Scientist: The target is bacterial lactoylglutathione lyase: MNSYVEHANITVTNLDNAILFLQTAMPEFVVRGKGYSDDHGWCHLGTNTSYIALQEVVINKAVERIPFRQLGVNHIGFVVTDAEKAASRLREAGYQEVSFDKTHPARKRAYFLDSDGNEWEFIEYLTDTIASRNDYLL

The starting minibinder is: MRKEVSKEMLDFLKRYAIYIVLNKIGYKNPEKKTKEMIKKRDELEEEFMENYEEMLKKNGLDGDDLEDFRLFMDLMSDAYEEVYKELKKEI

Backbone model:
């Protein structure tokens, strides 16, 4: 077994809103665990082997999240079956679209902001060959 | 060949799809986010989390197998689309 990214843990201002954003894009990305610990809600969305961990925090002051302008995570990417459908669902829900990149022959990539300003990437691969997806050195 | 799942499994996924759509209704329409709706939404979520592993096992699906999980994702997406069509006028 090789090393891989098993999860990412992020803080959100409202757990239900964060779950809704992710499930609007990916309704198949189900809640695997949820609870309330130390006065903060938490949730794991995803699969047995790869998931997003959400931690709710109470914020008393406005904090603007601006990807690529602050130290930290710029975006988190997910492989989806149909990037066009994920983007359509997010647009219909009124979420802010950053971009939708269809220029690479092997993939489509949709980028959206959630209600906290975190950026999320939804990637559809158009080839079954793993080596051709992102790595051309082989 | 695609594995077959029971009607019980399909109904189980539809109940979770209702949870997702109730969240959407409450987000877009705060006045509809009553204590009764929140209770129903939370019960649907809890039912899913408590029974997910057993439901997969009953249908011969291994949650750690990529092909079985892909089938699950397709079925869940289909359940969502069906429920969404029925309830979208409430959003």
């Amino acid at each position: 077994m090789n090393s891989y990214v098993e999860h990412a843990n992020i803080t959100v201002t409202n757990l239900d809103n964060a779950i809704l954003f992710l499930q609007t894009a990916m309704p198949e990305f189900v809640v695997r665990g949820k609870g309330y610990s130390d006065d903060h809600g938490w949730c794991h969305l995803g699969t047995n082997t790869s998931y997003i961990a959400l931690q709710e925090v109470v914020i008393n002051k406005a904090v603007e999240r601006i990807p690529f302008r602050q130290l930290g995570v710029n975006h988190i990417g997910f492989v989806v079956t149909d990037a066009e459908k994920a983007a359509s669902r997010l647009r219909e829900a009124g979420y802010q679209e950053v971009s939708f990149d269809k220029t690479h022959p092997a993939r489509k990539r949709a980028y959206f902001l959630d209600s906290d300003g975190n950026e999320w990437e939804f990637i559809e691969y158009l080839t079954d060959t793993i080596a051709s997806r992102n790595d051309y050195l082989l | 060949m695609r594995k077959e799942v029971s009607k019980e499994m399909l109904d189980f996924l539809k109940r979770y799809a209702i949870y997702i759509v109730l969240n959407k209704i409450g987000y877009k329409n705060p006045e509809k986010k009553t204590k009764e709706m929140i209770k129903k939404r939370d019960e649907l979520e809890e039912e899913f989390m408590e029974n997910y592993e057993e439901m997969l096992k009953k249908n011969g699906l291994d949650g750690d197998d990529l092909e079985d999980f892909r089938l699950f994702m397709d079925l869940m997406s289909d359940a969502y689309e069906e429920v969404y069509k029925e309830l979208k006028k409430e959003i």

Colleague: Every structure and outcome here is a computer prediction, with nothing measured in a lab.

Scientist: With the start as the reference, the first candidate is I20->Y/R41->H. Binder I20 rests against target Q23 and P27, and binder R41 forms a salt bridge with target D16. What happens?

Colleague: The pair is computed to be unfavorable, and the binder gets no reliable placement. Tyrosine may crowd the isoleucine's site, while the shorter, mostly neutral histidine may lose the salt bridge. Either could be responsible.

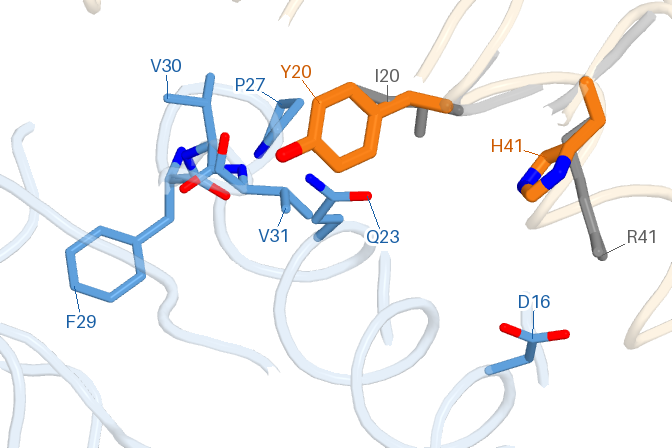
I20->Y/R41->H overlaid on the reference pose, with old side chains gray, new ones orange, and target residues, including D16, Q23 and P27, blue. Dashes in these pictures mark polar contacts in a single prediction; the text goes by what most predictions agree on, which may be fewer bonds.

Scientist: What about Y16->N/M73->L? In binder helix 1, Y16 touches target V30 and hydrogen bonds to Q23 and the V31 backbone. In helix 3, M73 meets target E28.

Colleague: That is computed to be unfavorable, so the reference stays. No dependable pose emerges. Asparagine probably cannot reach the tyrosine's partners, but its effect is inseparable from the leucine's.

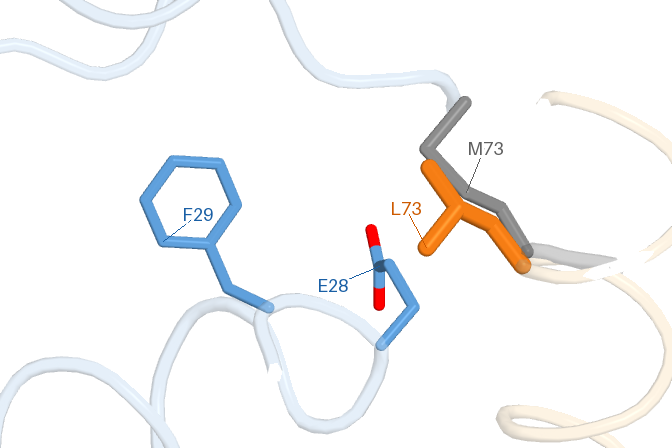
M73->L overlaid on the reference pose beside target E28 and F29.

Scientist: Binder K24 lies against target L20. How does K24->S fare?

Colleague: This single substitution is computed to be unfavorable. The binder's position becomes uncertain, but lysine's long carbon stem plausibly covers the target leucine in a way small, polar serine cannot.

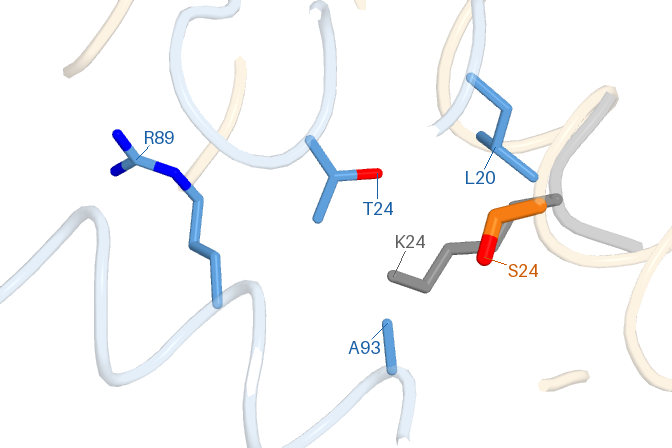
K24->S with target L20, T24, R89 and A93.

Scientist: Y16->S/Y84->L replaces two binder tyrosines, one contacting target Q23, V30 and V31, the other touching and hydrogen bonding to target E92. And the result?

Colleague: Unfavorable by computation, with no trustworthy pose. Leucine's side chain cannot hydrogen bond, and serine has little reach. Both candidates that shorten Y16 lose ground, which hints that it matters, though neither changes it alone.

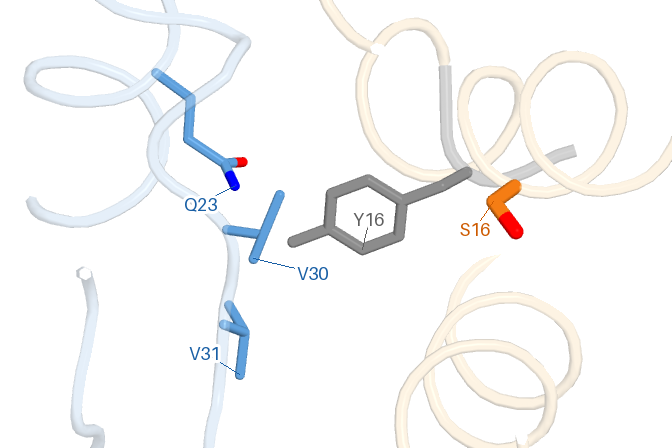
Y16->S superimposed on the reference pose near target Q23, V30 and V31.

Scientist: Next is Y80->M/Y84->F, both in binder helix 3. Y80 sits against target P27, and Y84 against target E92.

Colleague: Together they are computed to be unfavorable, and the docking is unresolved. Methionine gives up an aromatic ring, and phenylalanine lacks the hydroxyl for bonding to E92. Either loss might count.

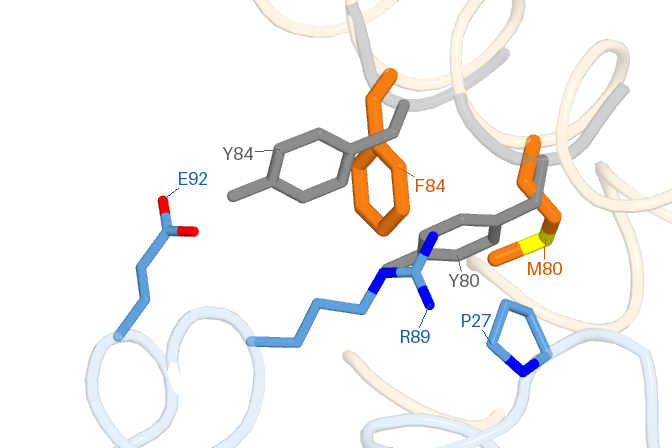
Y80->M/Y84->F on the reference pose, with target P27, R89 and E92.

Scientist: What does F72->L do? Binder F72, also in helix 3, contacts target V30.

Colleague: It is computed to be unfavorable. The new contacts cannot be read reliably, but since leucine is also hydrophobic, the ring's size or flat shape seems to matter here.

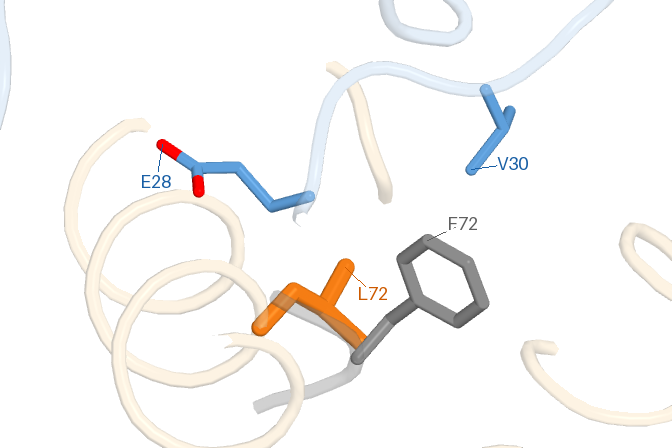
F72->L beside target E28 and V30.

Scientist: And I20->Y alone, where the binder's isoleucine meets target Q23 and P27?

Colleague: Alone, it is computed to be unfavorable, again without a settled pose. So the tyrosine is a liability even with binder R41 intact, perhaps because its ring is too bulky for this spot.

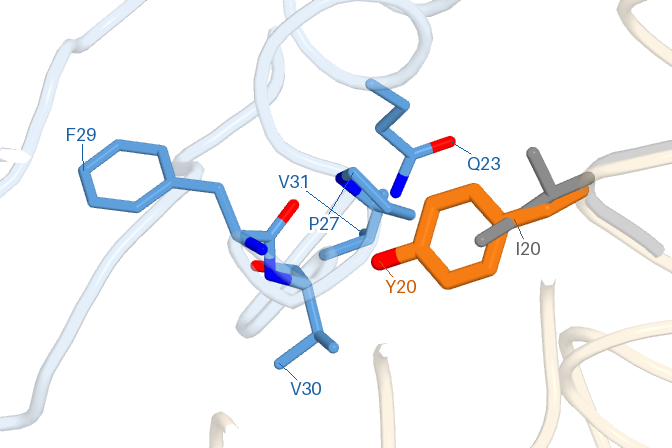
I20->Y overlaid on the reference pose among target Q23, P27, F29, V30 and V31.

Scientist: Consider R41->M/Y80->F. From binder helix 2, R41 pairs with target D16, while binder Y80 leans on target P27.

Colleague: The computed effect is unfavorable, and no clear arrangement emerges. Methionine has no charge to offer the aspartate, which is a plausible cost, but the missing hydroxyl at position 80 could contribute too.

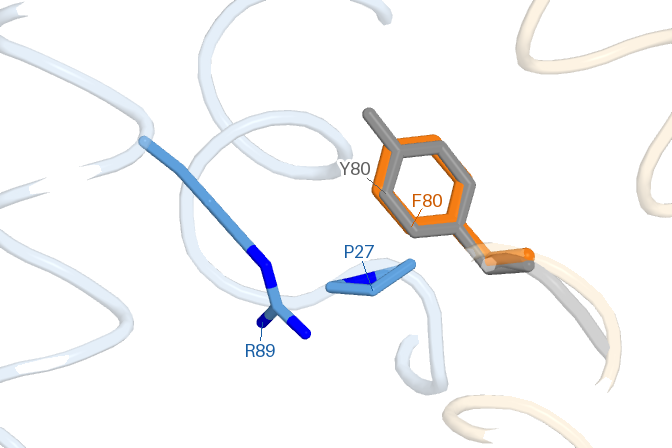
Y80->F placed on the reference pose near target P27 and R89.

Scientist: How about K24->G/Y52->M? Binder K24 touches target L20, and binder Y52, in helix 2, lies against target R32.

Colleague: This candidate is computed to be unfavorable, with its placement in doubt. Glycine leaves nothing to cover L20 and tends to loosen helices. That would fit the serine result, although replacing Y52 may also hurt.

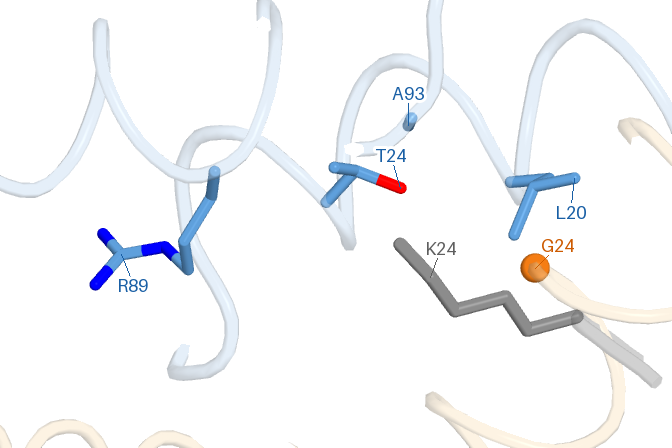
K24->G with target L20, T24, R89 and A93.

Scientist: M76->L/Y80->V changes neighboring turns of binder helix 3. M76 contacts target E28 and V30, and Y80 contacts target P27. How does it compare?

Colleague: It is computed to be unfavorable and yields no credible pose. Both replacements are shorter and may fail to reach this target loop, and valine also suits helices poorly.

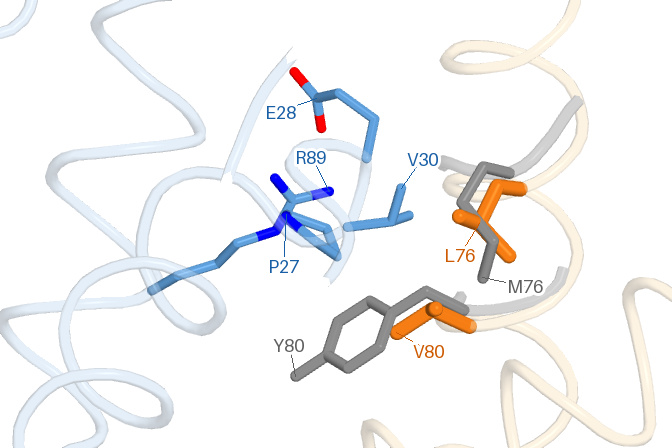
M76->L/Y80->V on the reference pose, with target P27, E28, V30 and R89.

Scientist: Now Y27->N/E53->W. Binder Y27 covers target N17 and L20, while binder E53 has no consistent partner on the target.

Colleague: The combination is computed to be unfavorable, leaving the start as the reference. The pose is uncertain. Losing the ring over L20 may be costly, but I cannot exclude an effect of the tryptophan.

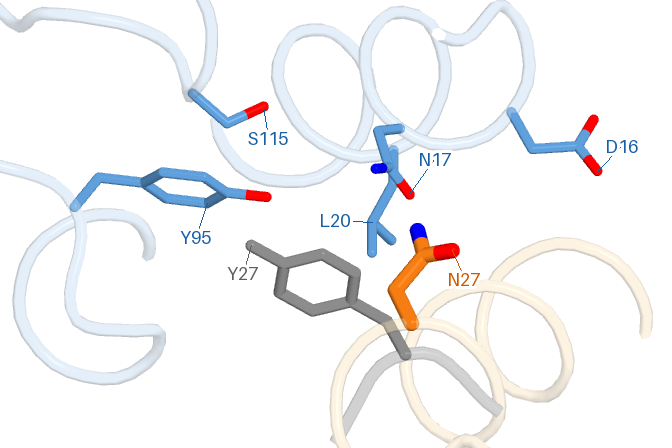
Y27->N overlaid on the reference pose near target N17, L20, Y95 and S115.

Scientist: What comes of M73->A, where the binder's methionine touches target E28?

Colleague: It is computed to be strongly favorable and becomes the reference. Alanine still touches E28, binder F69 and F72 now reach it too, and binder M76 gains target P27. Binder M49 loses contact with target K34. The likely explanation is that a small side chain lets helix 3 settle closer to the target loop.

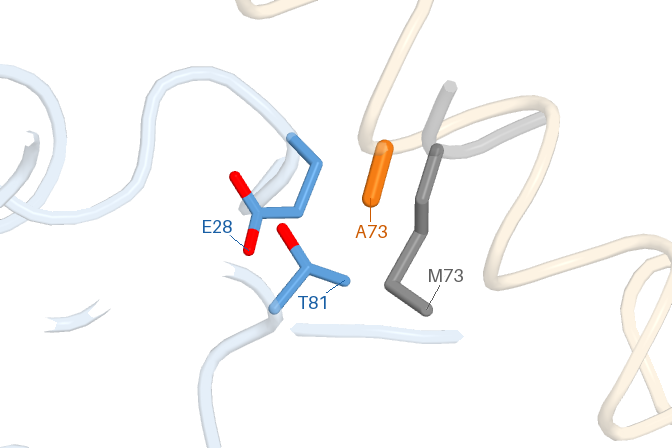
M73->A beside target E28 and T81.

Scientist: With A73 carried forward, what about R70->K? Binder R70 forms a salt bridge with target D128 but also sits near the positively charged target R133.

Colleague: It is computed to be about neutral, so R70 stays. Lysine makes no lasting target contact, and binder N23 loses both its contact with target L20 and its hydrogen bond to the target D16 backbone. Lost attraction and relieved repulsion may roughly cancel.

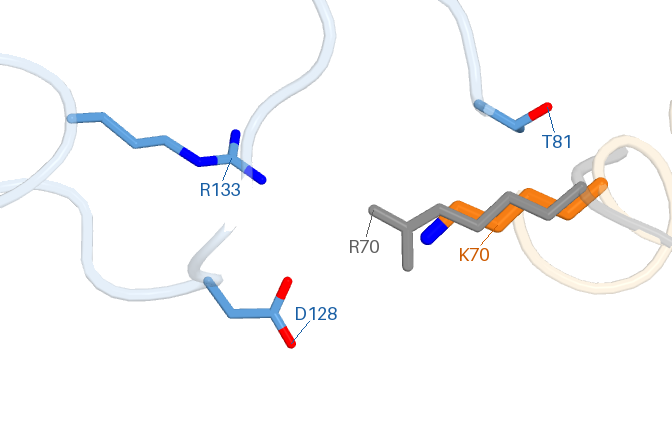
R70->K with target T81, D128 and R133.

Scientist: Take K24->T/E81->D. Binder K24 rests on target L20, and binder E81 makes a salt bridge with target R89.

Colleague: These are computed to be favorable, and both enter the reference. The threonine only grazes target L20 and T24, while the aspartate pairs with target K85 and R89. Binder K28 gains a hydrogen bond to the target E92 backbone. Binder N23 and Y84 lose hydrogen bonds to target D16 and E92, and binder M49 leaves target G33. The added salt bridge may help, but neither substitution can be credited alone.

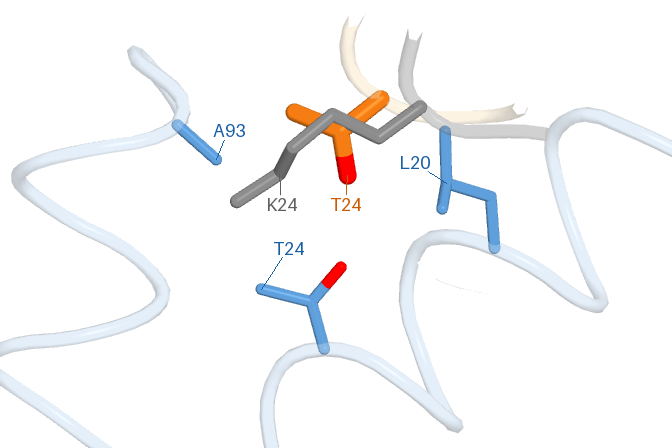
K24->T near target L20, T24 and A93.

Scientist: From there, how does I20->L/Y84->K do? Binder I20 contacts target Q23 and P27, and binder Y84 still lies against target E92.

Colleague: It is computed to be unfavorable by a large margin and is dropped. Yet leucine keeps both contacts, and lysine touches E92 and adds a salt bridge to it. The contacts do not explain this result.

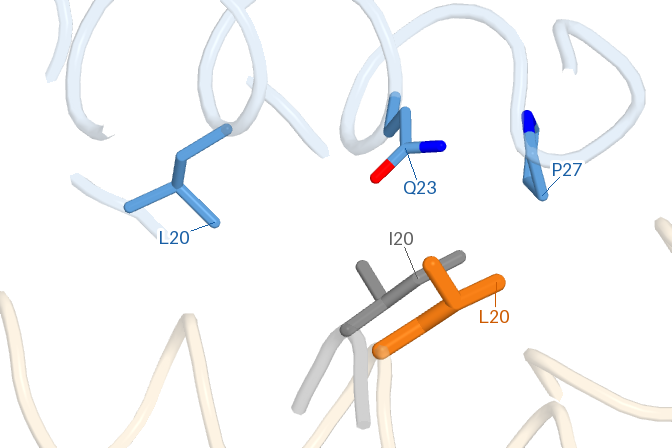
I20->L with target L20, Q23 and P27.

Scientist: And I20->T/R41->K? Binder I20 has those same two partners, while binder R41 only brushes target D16 in this reference.

Colleague: The computed outcome is strongly unfavorable, so neither is kept. Threonine retains target Q23 but loses P27, and lysine's contact with D16 is just as marginal as arginine's. Reduced hydrophobic cover of the proline is a reasonable suspect, though it is not isolated.

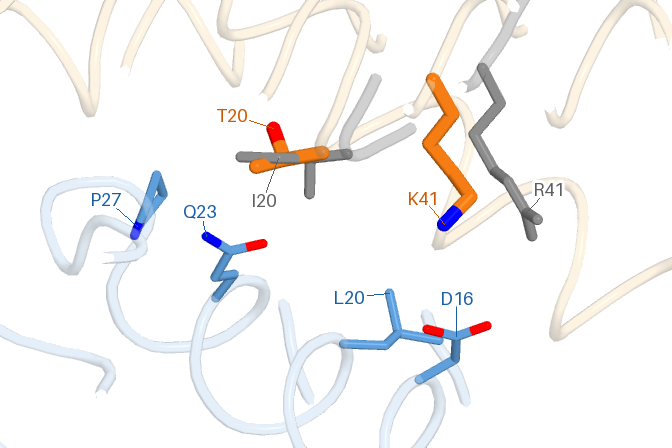
I20->T/R41->K with target D16, L20, Q23 and P27.

Scientist: What about T24->L/D81->E? Binder T24 skims target L20 and T24, and binder D81 bridges to target K85 and R89.

Colleague: This is computed to be favorable and becomes the reference. Leucine nestles against target L20 and A93, while the restored E81 has no stable target contact. Binder Y19 gains a hydrogen bond to target Q23, binder Y27 reaches target S115, and binder Y84 replaces K28 in bonding to the target E92 backbone.

The candidate differs from the earlier M73->A reference only at position 24, so the net gain over that design belongs to leucine replacing lysine. It probably fills the nonpolar patch between target L20 and A93 better.

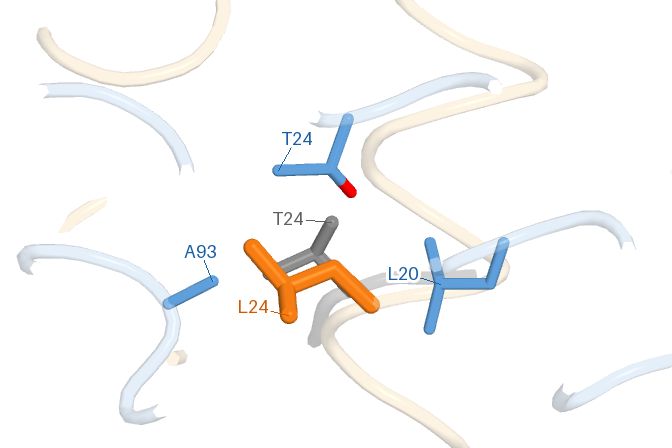
T24->L beside target L20, T24 and A93.

Scientist: How does Y27->N/Y80->E fare? Binder Y27 now touches target N17, L20, Y95 and S115, and binder Y80 lies along target R89.

Colleague: It is computed to be strongly unfavorable, and the reference stands. The binder can no longer be placed with confidence. Glutamate could in principle pair with R89, but removing two broad aromatic surfaces probably outweighs any such attraction. Their separate costs are unknown.

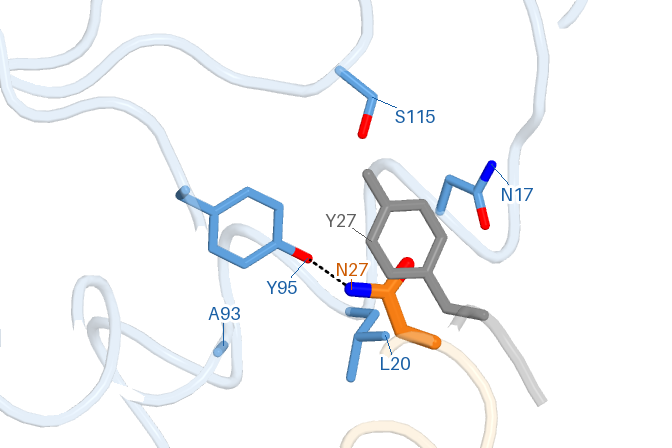
Y27->N with target N17, L20, A93, Y95 and S115.

Scientist: Which design is best overall?

Colleague: The one carrying K24->L/M73->A relative to the start. It is computed to be far more favorable than the start, with a confidently predicted interface. Its sequence is: MRKEVSKEMLDFLKRYAIYIVLNLIGYKNPEKKTKEMIKKRDELEEEFMENYEEMLKKNGLDGDDLEDFRLFADLMSDAYEEVYKELKKEI

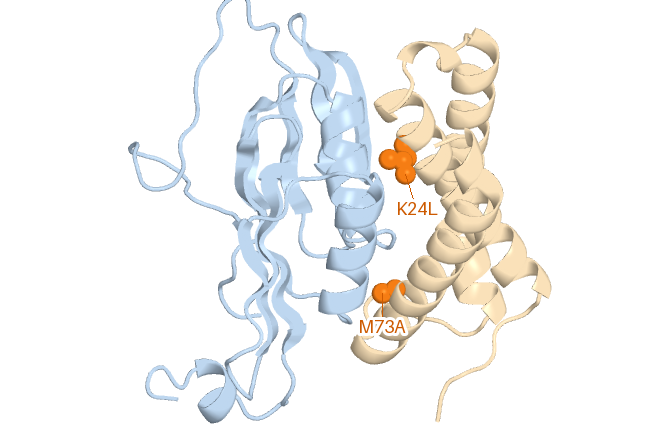
The final complex, with the target pale blue, the binder pale orange, and the side chains from K24->L/M73->A as orange spheres.

Scientist: So what does this target want from a binder?

Colleague: The predictions favor close packing in two areas. On binder helix 1, they favor isoleucine at 20 against target Q23 and P27, and leucine at 24 against target L20 and A93. Binder Y27 extends that surface, while binder Y16 and Y19 hydrogen bond to target Q23.

On binder helix 3, they favor a small alanine at 73 and an aromatic ring at 72, which join F69 and M76 around target E28. Further along, binder S77 and Y80 meet target R89, and binder Y84 meets target E92. From helix 2, binder R41 and E45 form salt bridges with target D16 and K34, although no candidate isolates their value.

The clearest things to avoid in the binder are tyrosine at 20, serine at 24, leucine at 72 and methionine at 73. The predictions also favor keeping its tyrosines at 16, 27, 80 and 84, with less certainty, because those change only in paired substitutions.